The target was a phosphotyrosine protein phosphatase I domain-containing protein from Terriglobia: MGGAGHSHGGDVPSRTDRRRPRPQTFPRQDQMTRVLFVCLGNCCRSQMAEAFARAHGQDVWEVESAGLMPATSIVPPVREVMEEKQIDLGNQFPKPLDWVKLESFDLIVNMSGYPLPEGIAAPNLVWVVDDPIGRSGKVYRRVRDEIEALVLGLLKELNG

The starting design was a 90-residue minibinder: MLSRAELRERLRELNAALRAWIASGFDEAADDRIDRMYDELAEAFVELLKAAGGAKLEEIKRDLLAIADSYSPLLFNPPFDVEDKYRREQ

The predicted pose of the binder on its target:
């Protein structure tokens, strides 16, 4: 019985392990690309980027986000303007860089406007994106749309 | 040119406008006023930096961040964004 996934209701732990059992000794560099989106507070720009990346790039990459000076929560206008695009942020939340495994990422996208801390070996890409904090809903939507275009462009580059 | 105390007061006013905007259900009628308040505050902050020189930058940032920490994450965050614009314009 090799293929049945999960079963219906009473099976052993597996399977799924299904997920699969590729040999643990092989490098997984041809698995999904891992990308980290960074902004200052991880409460707006990088949360939007993470959400767009999840929505548009399912099965292409694994994404996370973090902040140089993380806020306590995602700001309410972000959820409002992302809902307008019918994208739910789900359980996304602000977190500092040291909560993610920086060495596991293939690319770090820095939209904070500041250099990343020293000692980070992963290649990084800079996106110049205004911080909408303190500004109107019109600015949030403009920044949202700019980030979506950047995410889609990056997906095209990774798939091409 | 605004004093630091006047800058603090304008930050409080912007925070109040942002909170009212959320309470209104994100009423777009507030957009132009909020953006004007932000732009005037950012311009005043740049002028304060020009007058003080770079030597007082960290003191001004600390003062503004202390005020911002007393409000929600909707607060104006000028030291990081406005400083970057200031450096690019030099």
């Amino acid at each position: 019985m090799g293929g049945a996934g999960h079963s219906h209701g009473g099976d052993v732990p597996s399977r799924t392990d299904r997920r699969r059992p590729r040999p643990q000794t092989f490098p997984r560099q041809d698995q999904m690309t891992r990308v980290l989106f960074v902004c200052l507070g991880n409460c707006c720009r990088s949360q939007m980027a993470e959400a767009f990346a999840r929505a548009h790039g399912q099965d292409v990459w694994e994404v996370e986000s973090a902040g140089l000076m993380p806020a306590t929560s995602i700001v309410p206008p972000v959820r409002e303007v992302m809902e307008e695009k019918q994208i739910d942020l789900g359980n996304q939340f602000p977190k500092p860089l040291d909560w993610v495994k920086l060495e596991s990422f293939d690319l770090i996208v820095n939209m904070s406007g500041y250099p990343l801390p020293e000692g980070i070996a992963a290649p990084n890409l800079v996106w110049v994106v205004d911080d909408p904090i303190g500004r109107s809903g019109k600015v949030y939507r403009r920044v949202r749309d700019e980030i979506e275009a950047l995410v889609l462009g990056l997906l095209k580059e990774l798939n091409g | 040119m605004l004093s630091r105390a006047e800058l603090r007061e304008r930050l409080r006013e912007l925070n109040a406008a942002l909170r009212a905007w959320i309470a209104s259900g994100f009423d777009e009628a507030a957009d132009d006023r909020i953006d004007r308040m932000y732009d005037e505050l950012a311009e005043a902050f740049v002028e304060l930096l020009k007058a003080a020189g770079g030597a007082k930058l960290e003191e001004i940032k600390r003062d503004l961040l202390a005020i911002a920490d007393s409000y929600s994450p909707l607060l104006f965050n000028p030291p990081f964004d406005v400083e970057d614009k200031y450096r690019r314009e030099q």

The site centred on a target loop, I133 to S136, and the helix that followed it, G137 to R141. Other parts of the target bordered it, including P76, P77 and E80, the loop residue M69, and a loop bearing Y114. At the start, binder helices 1 and 2 lay against the central stretch, F26 in the turn between them reached the prolines, and helix 4 met target Y114. All structures and outcomes here were computed rather than measured, with binding predicted from a model's scoring of the interface.

## Round 1: position 14

Changing L to I at position 14 made predicted affinity much lower. L14, in binder helix 1, had only grazed target G134, yet the variant could not be placed confidently on the target. So slight a contact did not explain the loss. Isoleucine branches next to the backbone and may have disturbed the binder's own packing.

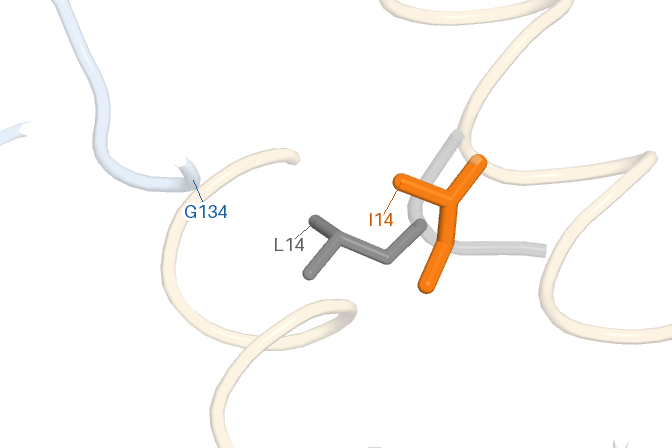
L to I at position 14 near target G134, with the old side chain gray, the new one orange and target residues blue. These views use one predicted model apiece and draw its polar contacts as dashes; only those that persist from model to model count as bonds in the text.

## Round 2: positions 35 and 75

D to S at position 35, with L to G at position 75, was far inferior by the score. D35 in helix 2 had rested on target S136 and hydrogen-bonded to both its side chain and backbone, while loop residue L75 had brushed target I133 and G134. No reliable binding arrangement emerged. Serine lacks aspartate's reach and glycine loosens a loop, so either could have been responsible.

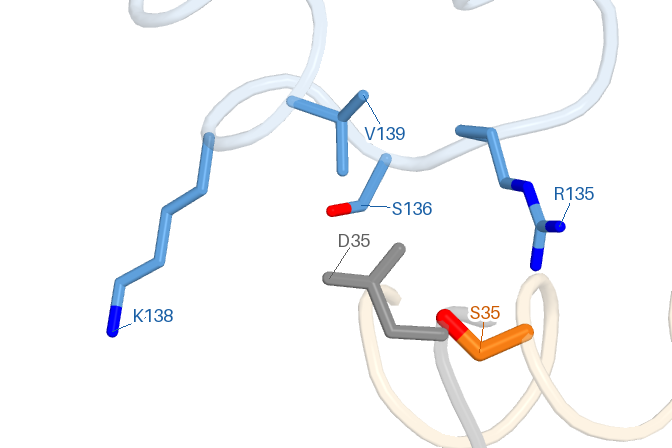
D to S at position 35, with target R135, S136, K138 and V139.

## Round 3: positions 21 and 71

Predicted affinity was higher after W to H at position 21 and Y to E at position 71. W21 in helix 1 had covered target P77, S136, G137 and Y140. The smaller histidine kept S136 and hydrogen-bonded to the G137 backbone. Position 71, in helix 3, had no lasting target contact in either form.

The binder shifted, bringing I22 onto target P77 and moving F26 from target P76 toward V81 and G137. Binder D32 lost its salt bridge to target K138. Neither mutation could be credited alone, and the pair became the current lead.

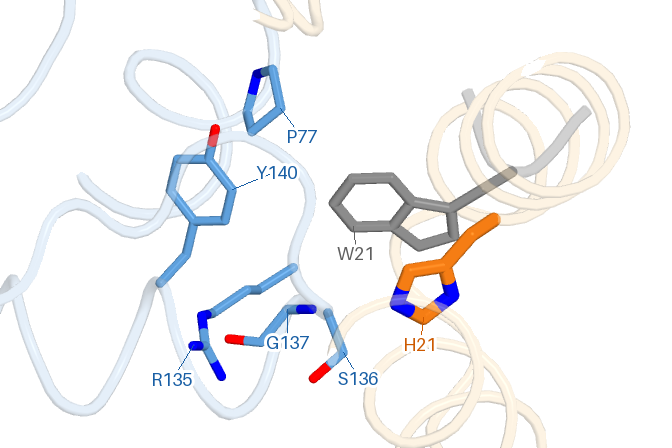
W to H at position 21, with target P77, S136, G137 and Y140.

## Round 4: position 38

With Y to I at position 38, the design fell far below the current lead in predicted affinity. The tyrosine in helix 2 had lain against target G134 and R135, and its replacement left no dependable model of the complex. A flat ring can lie over glycine's exposed backbone and along an arginine side chain, a fit that branched isoleucine probably could not reproduce.

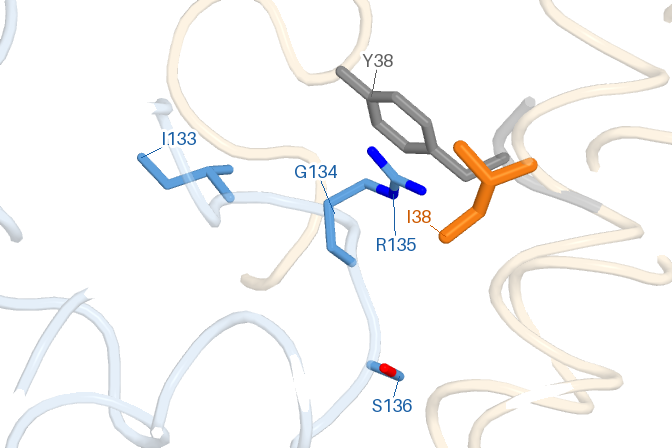
Y to I at position 38, with target I133, G134, R135 and S136.

## Round 5: positions 18 and 87

The combination of L to F at position 18 and R to L at position 87 proved much inferior by the score. L18 in helix 1 had packed against target G134, and phenylalanine reached R135 as well. In helix 4, position 87 lost its faint touch on target Y114, and F80 left target L40. The larger ring may have crowded the central loop, although the effects of the two mutations could not be separated.

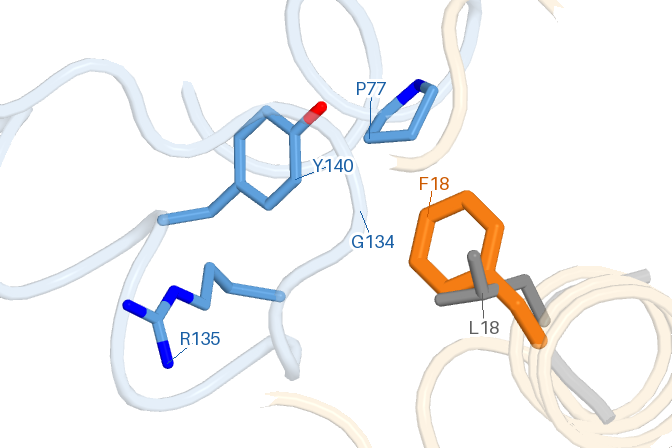
L to F at position 18, with target P77, G134, R135 and Y140.

## Round 6: positions 21 and 84

H to W at position 21 and D to I at position 84 together gave higher predicted affinity. Tryptophan traded histidine's hydrogen bond for its former broad coverage of target P77, S136, G137 and Y140. Binder F26 returned to target P76, and the salt bridge from binder D32 to target K138 re-formed. Position 84 in helix 4 made no steady contact before or after.

This became the current lead, differing from the start only by E71 and I84. Since it had improved on the start with W21 restored, histidine was not needed for a gain.

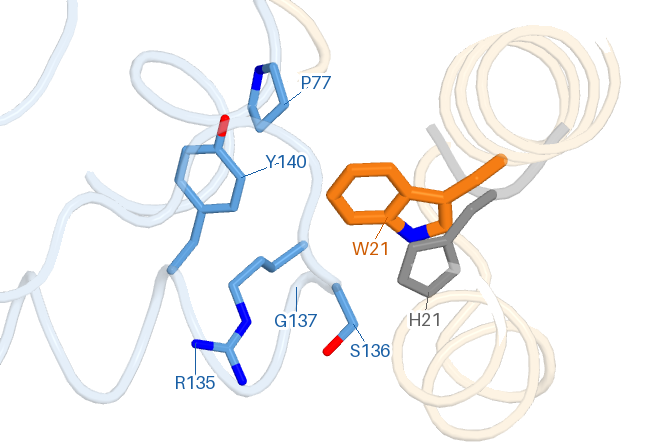
H to W at position 21, with target P77, S136, G137 and Y140.

## Round 7: position 38

Y to T at position 38 left predicted affinity far lower. Threonine still touched target R135 and hydrogen-bonded to the backbone of G134, where tyrosine had packed. Elsewhere, binder D31 met target K138 and binder F26 lost target P76. Taken with the isoleucine result, this suggested that the ring's broad surface mattered more than a new hydrogen bond.

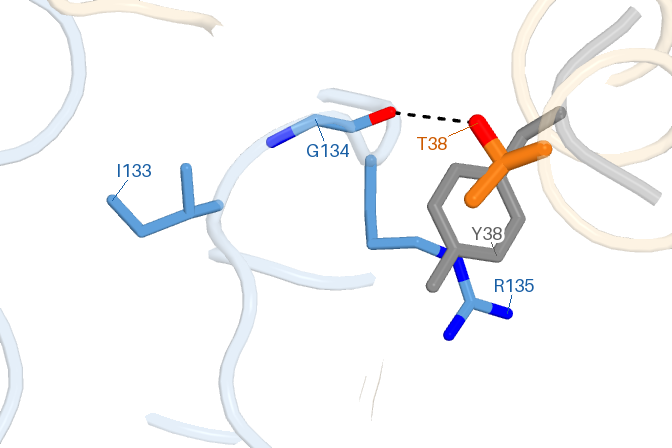
Y to T at position 38, with target I133, G134 and R135.

## Round 8: positions 18 and 34

A design carrying L to P at position 18 and I to L at position 34 was greatly inferior by the score. L18 had sat on target G134, and I34 in helix 2 on target R135 and S136. The variant had no convincing placement. Proline cannot donate the backbone hydrogen bond a helix needs, making it the likelier cause, though leucine's different shape could have contributed.

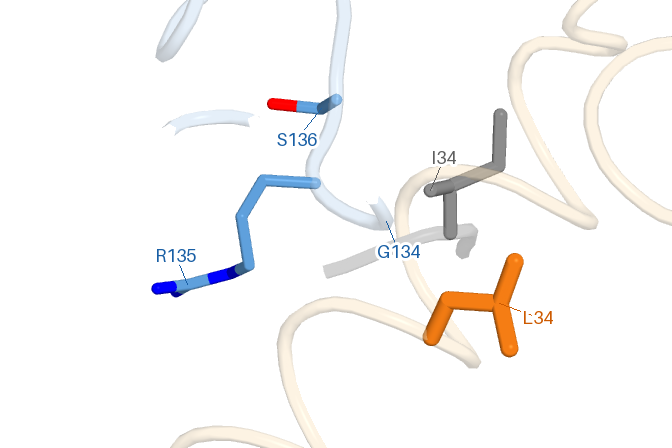
I to L at position 34, with target G134, R135 and S136.

## Round 9: positions 26 and 80

Predicted affinity was much lower with F to V at position 26 and F to A at position 80. F26 had spanned target P76, P77 and E80, whereas valine reached only E80. F80 had no steady contact in the current lead, although alanine touched target Y114. Small gains elsewhere, including binder I22 on target P77, evidently did not compensate for removing both rings.

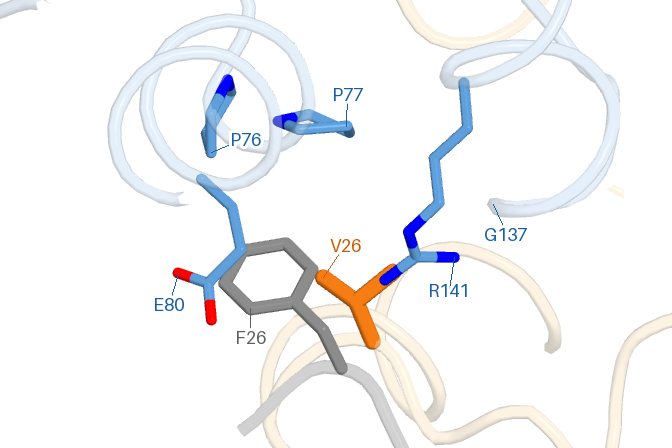
F to V at position 26, with target P76, P77 and E80.

## Round 10: position 75

L to N at position 75 left predicted affinity essentially unchanged. In place of leucine's marginal contact with target I133 and G134, asparagine hydrogen-bonded to the side chain and backbone of target S73. Binder F76 also reached target G134, and binder I84 reached target Y114. This loop position tolerated a polar residue, but its bonds may merely have replaced bonds to water. The current lead stayed.

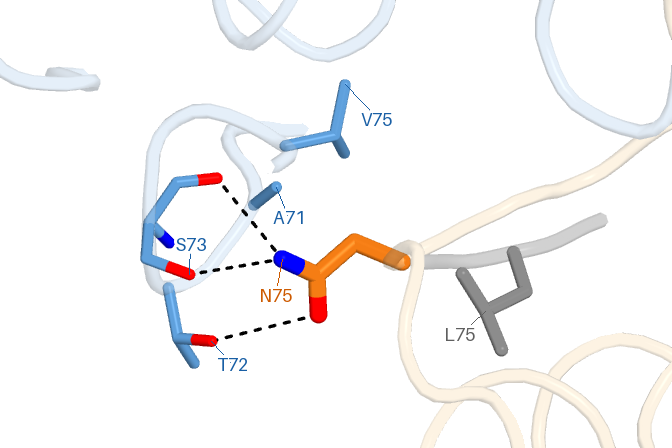
L to N at position 75, with target A71, T72, S73 and V75, and the old binder laid onto the new pose.

## Round 11: position 26

By the score, F to L at position 26 was about level with the current lead. Leucine kept target E80 but gave up both prolines. Meanwhile binder I22 reached target P77, and in helix 4, N77 met target D131 and F80 met target M69. These contacts may have offset the missing ring, but the mutation was not retained.

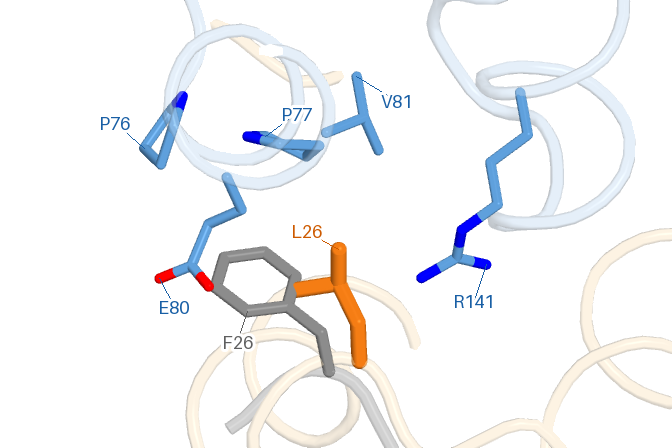
F to L at position 26, with target P76, P77, E80 and V81.

## Round 12: positions 18 and 39

Pairing L to P at position 18 with D to E at position 39 produced far lower predicted affinity. L18 had contacted target G134, while D39 in helix 2 had no regular partner on the target. The complex could not be modelled with confidence. Proline had now given this result alongside two different conservative mutations, which pointed toward disruption of helix 1.

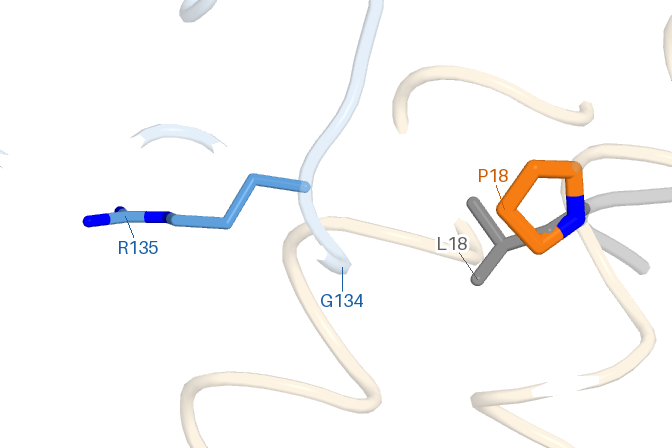
L to P at position 18, with target G134 and R135, and the variant laid onto the earlier design's pose.

## Round 13: positions 26 and 35

F to Y at position 26 plus D to H at position 35 was far inferior by the score. No trustworthy arrangement replaced the one in which F26 covered target P76, P77 and E80 and D35 bonded to target S136. Histidine probably could not copy the compact carboxylate's hydrogen bonds. That inference fitted round 2 as well, but in both rounds a second mutation could have shared the blame.

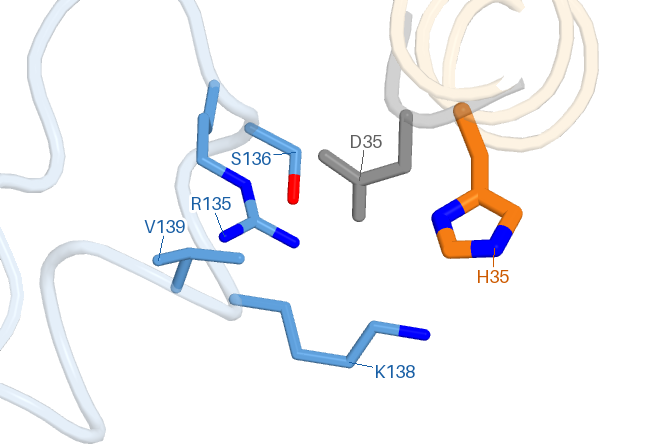
D to H at position 35, with target R135, S136, K138 and V139, and the variant laid onto the earlier design's pose.

## Round 14: positions 38 and 76

Little changed in predicted affinity with Y to F at position 38 and F to I at position 76. Phenylalanine preserved the packing on target G134 and R135, and position 76 in helix 4 skimmed target I133 in both forms. Binder D81 gained a salt bridge to target R135, without a net benefit. Alongside the isoleucine and threonine results, this suggested that position 38 needed the ring but could spare the hydroxyl. Neither mutation was kept.

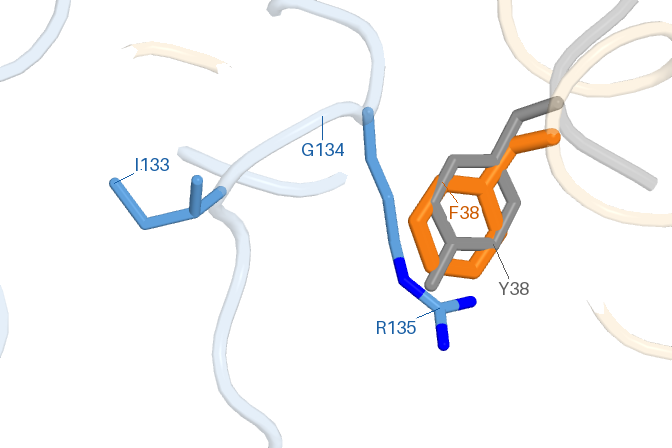
Y to F at position 38, with target I133, G134 and R135.

## Round 15: position 26

On its own, F to V at position 26 gave lower predicted affinity. Valine held only target E80, losing P76 and P77. Leucine had lost the same contacts without penalty, so these alone did not explain the result, and valine's shorter, branched shape may have suited the turn less well. The drop was smaller than in round 9, implying an added cost there from removing binder F80.

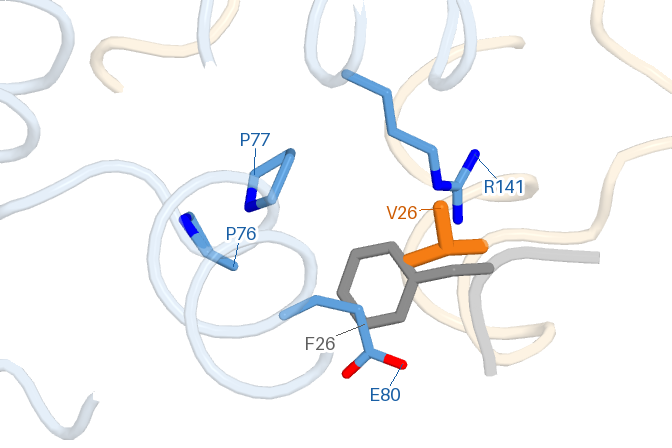
F to V at position 26, with target P76, P77, E80 and R141.

## Round 16: position 52

The mutation A to D at position 52 was superior by the score. Neither residue at this helix 2 position contacted the target steadily. The differences appeared in helix 4, where N77 packed against target D131 and I133, F80 reached target M69, and D81 moved away from the like charge of target D131. The effect was presumably indirect, and similar shifts had brought no gain in round 11. The variant became the current lead.

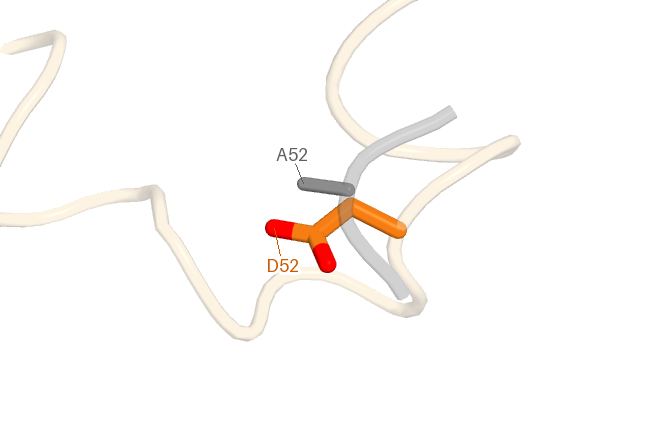
A to D at position 52, with no target residue close enough to be drawn.

## Round 17: position 5

Predicted affinity stayed about the same after A to E at position 5. This residue, early in helix 1, lay clear of the target in both forms, and no contacts changed. Adding negative charge away from the interface was therefore not a general route to improvement, and A5 remained.

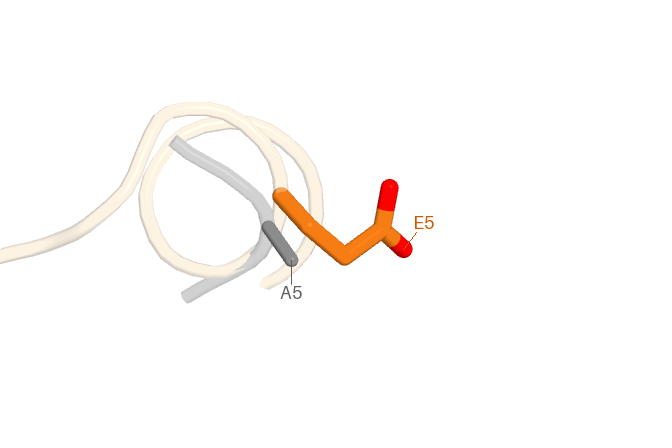
A to E at position 5, with no target residue near enough to be shown.

## Round 18: positions 26 and 83

F to W at position 26, combined with E to D at position 83, was inferior by the score. Tryptophan retained target P77 and E80 but lost P76. In helix 4, the shorter aspartate kept glutamate's hydrogen bond to target Y114 but no longer packed against it. Binder W21, F76 and F80 also lost target Y140, M69 and Y114, respectively. Packing had thinned in both regions, so either mutation could have caused the decline.

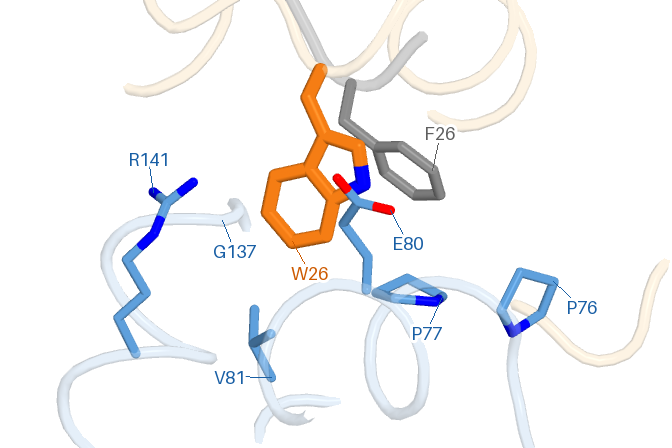
F to W at position 26, with target P76, P77, E80, V81, G137 and R141.

The best design came from round 16. It carried Y to E at position 71, D to I at position 84 and A to D at position 52, and its predicted affinity was far higher than at the start.

Its sequence was: MLSRAELRERLRELNAALRAWIASGFDEAADDRIDRMYDELAEAFVELLKADGGAKLEEIKRDLLAIADSESPLLFNPPFDVEIKYRREQ

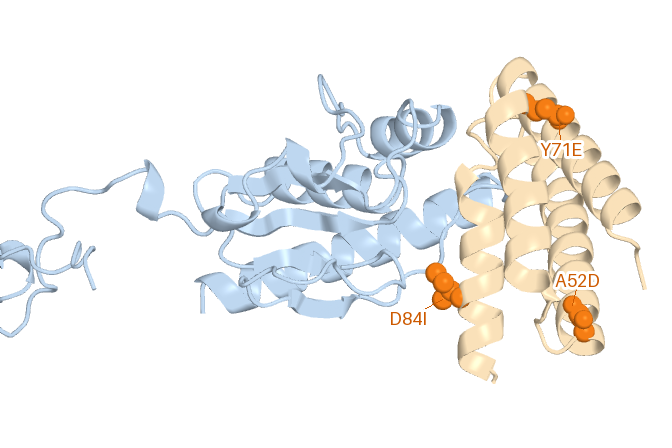
The final complex, with the target pale blue, the binder pale orange and side chains that differ from the start as orange spheres.

The confidently modelled final interface kept the original contacts around the central loop and engaged helix 4 more fully. Binder N77 hydrogen-bonded to target D131, F80 packed against target L40, M69 and Y114, and I84 rested on target G113 and Y114.

For this target, the predictions favored an aromatic ring at binder position 38 over target G134 and R135, and aspartate at 35 to bond with target S136, although position 35 was never tested alone. They favored keeping leucine at 14 and 18, and phenylalanine or leucine at 26 beside target E80. Tryptophan at 21 covered the surface from target P77 to Y140, though histidine was also accommodated. Near target Y114, the best design used a ring at 80 and a long acidic side chain at 83.

The predictions argued against residues that branch next to the backbone at binder positions 14, 26 and 38, against proline within helix 1, and against giving up broad packing for an isolated hydrogen bond at position 38. They favored preserving the central contacts while varying peripheral positions, where all the retained mutations arose.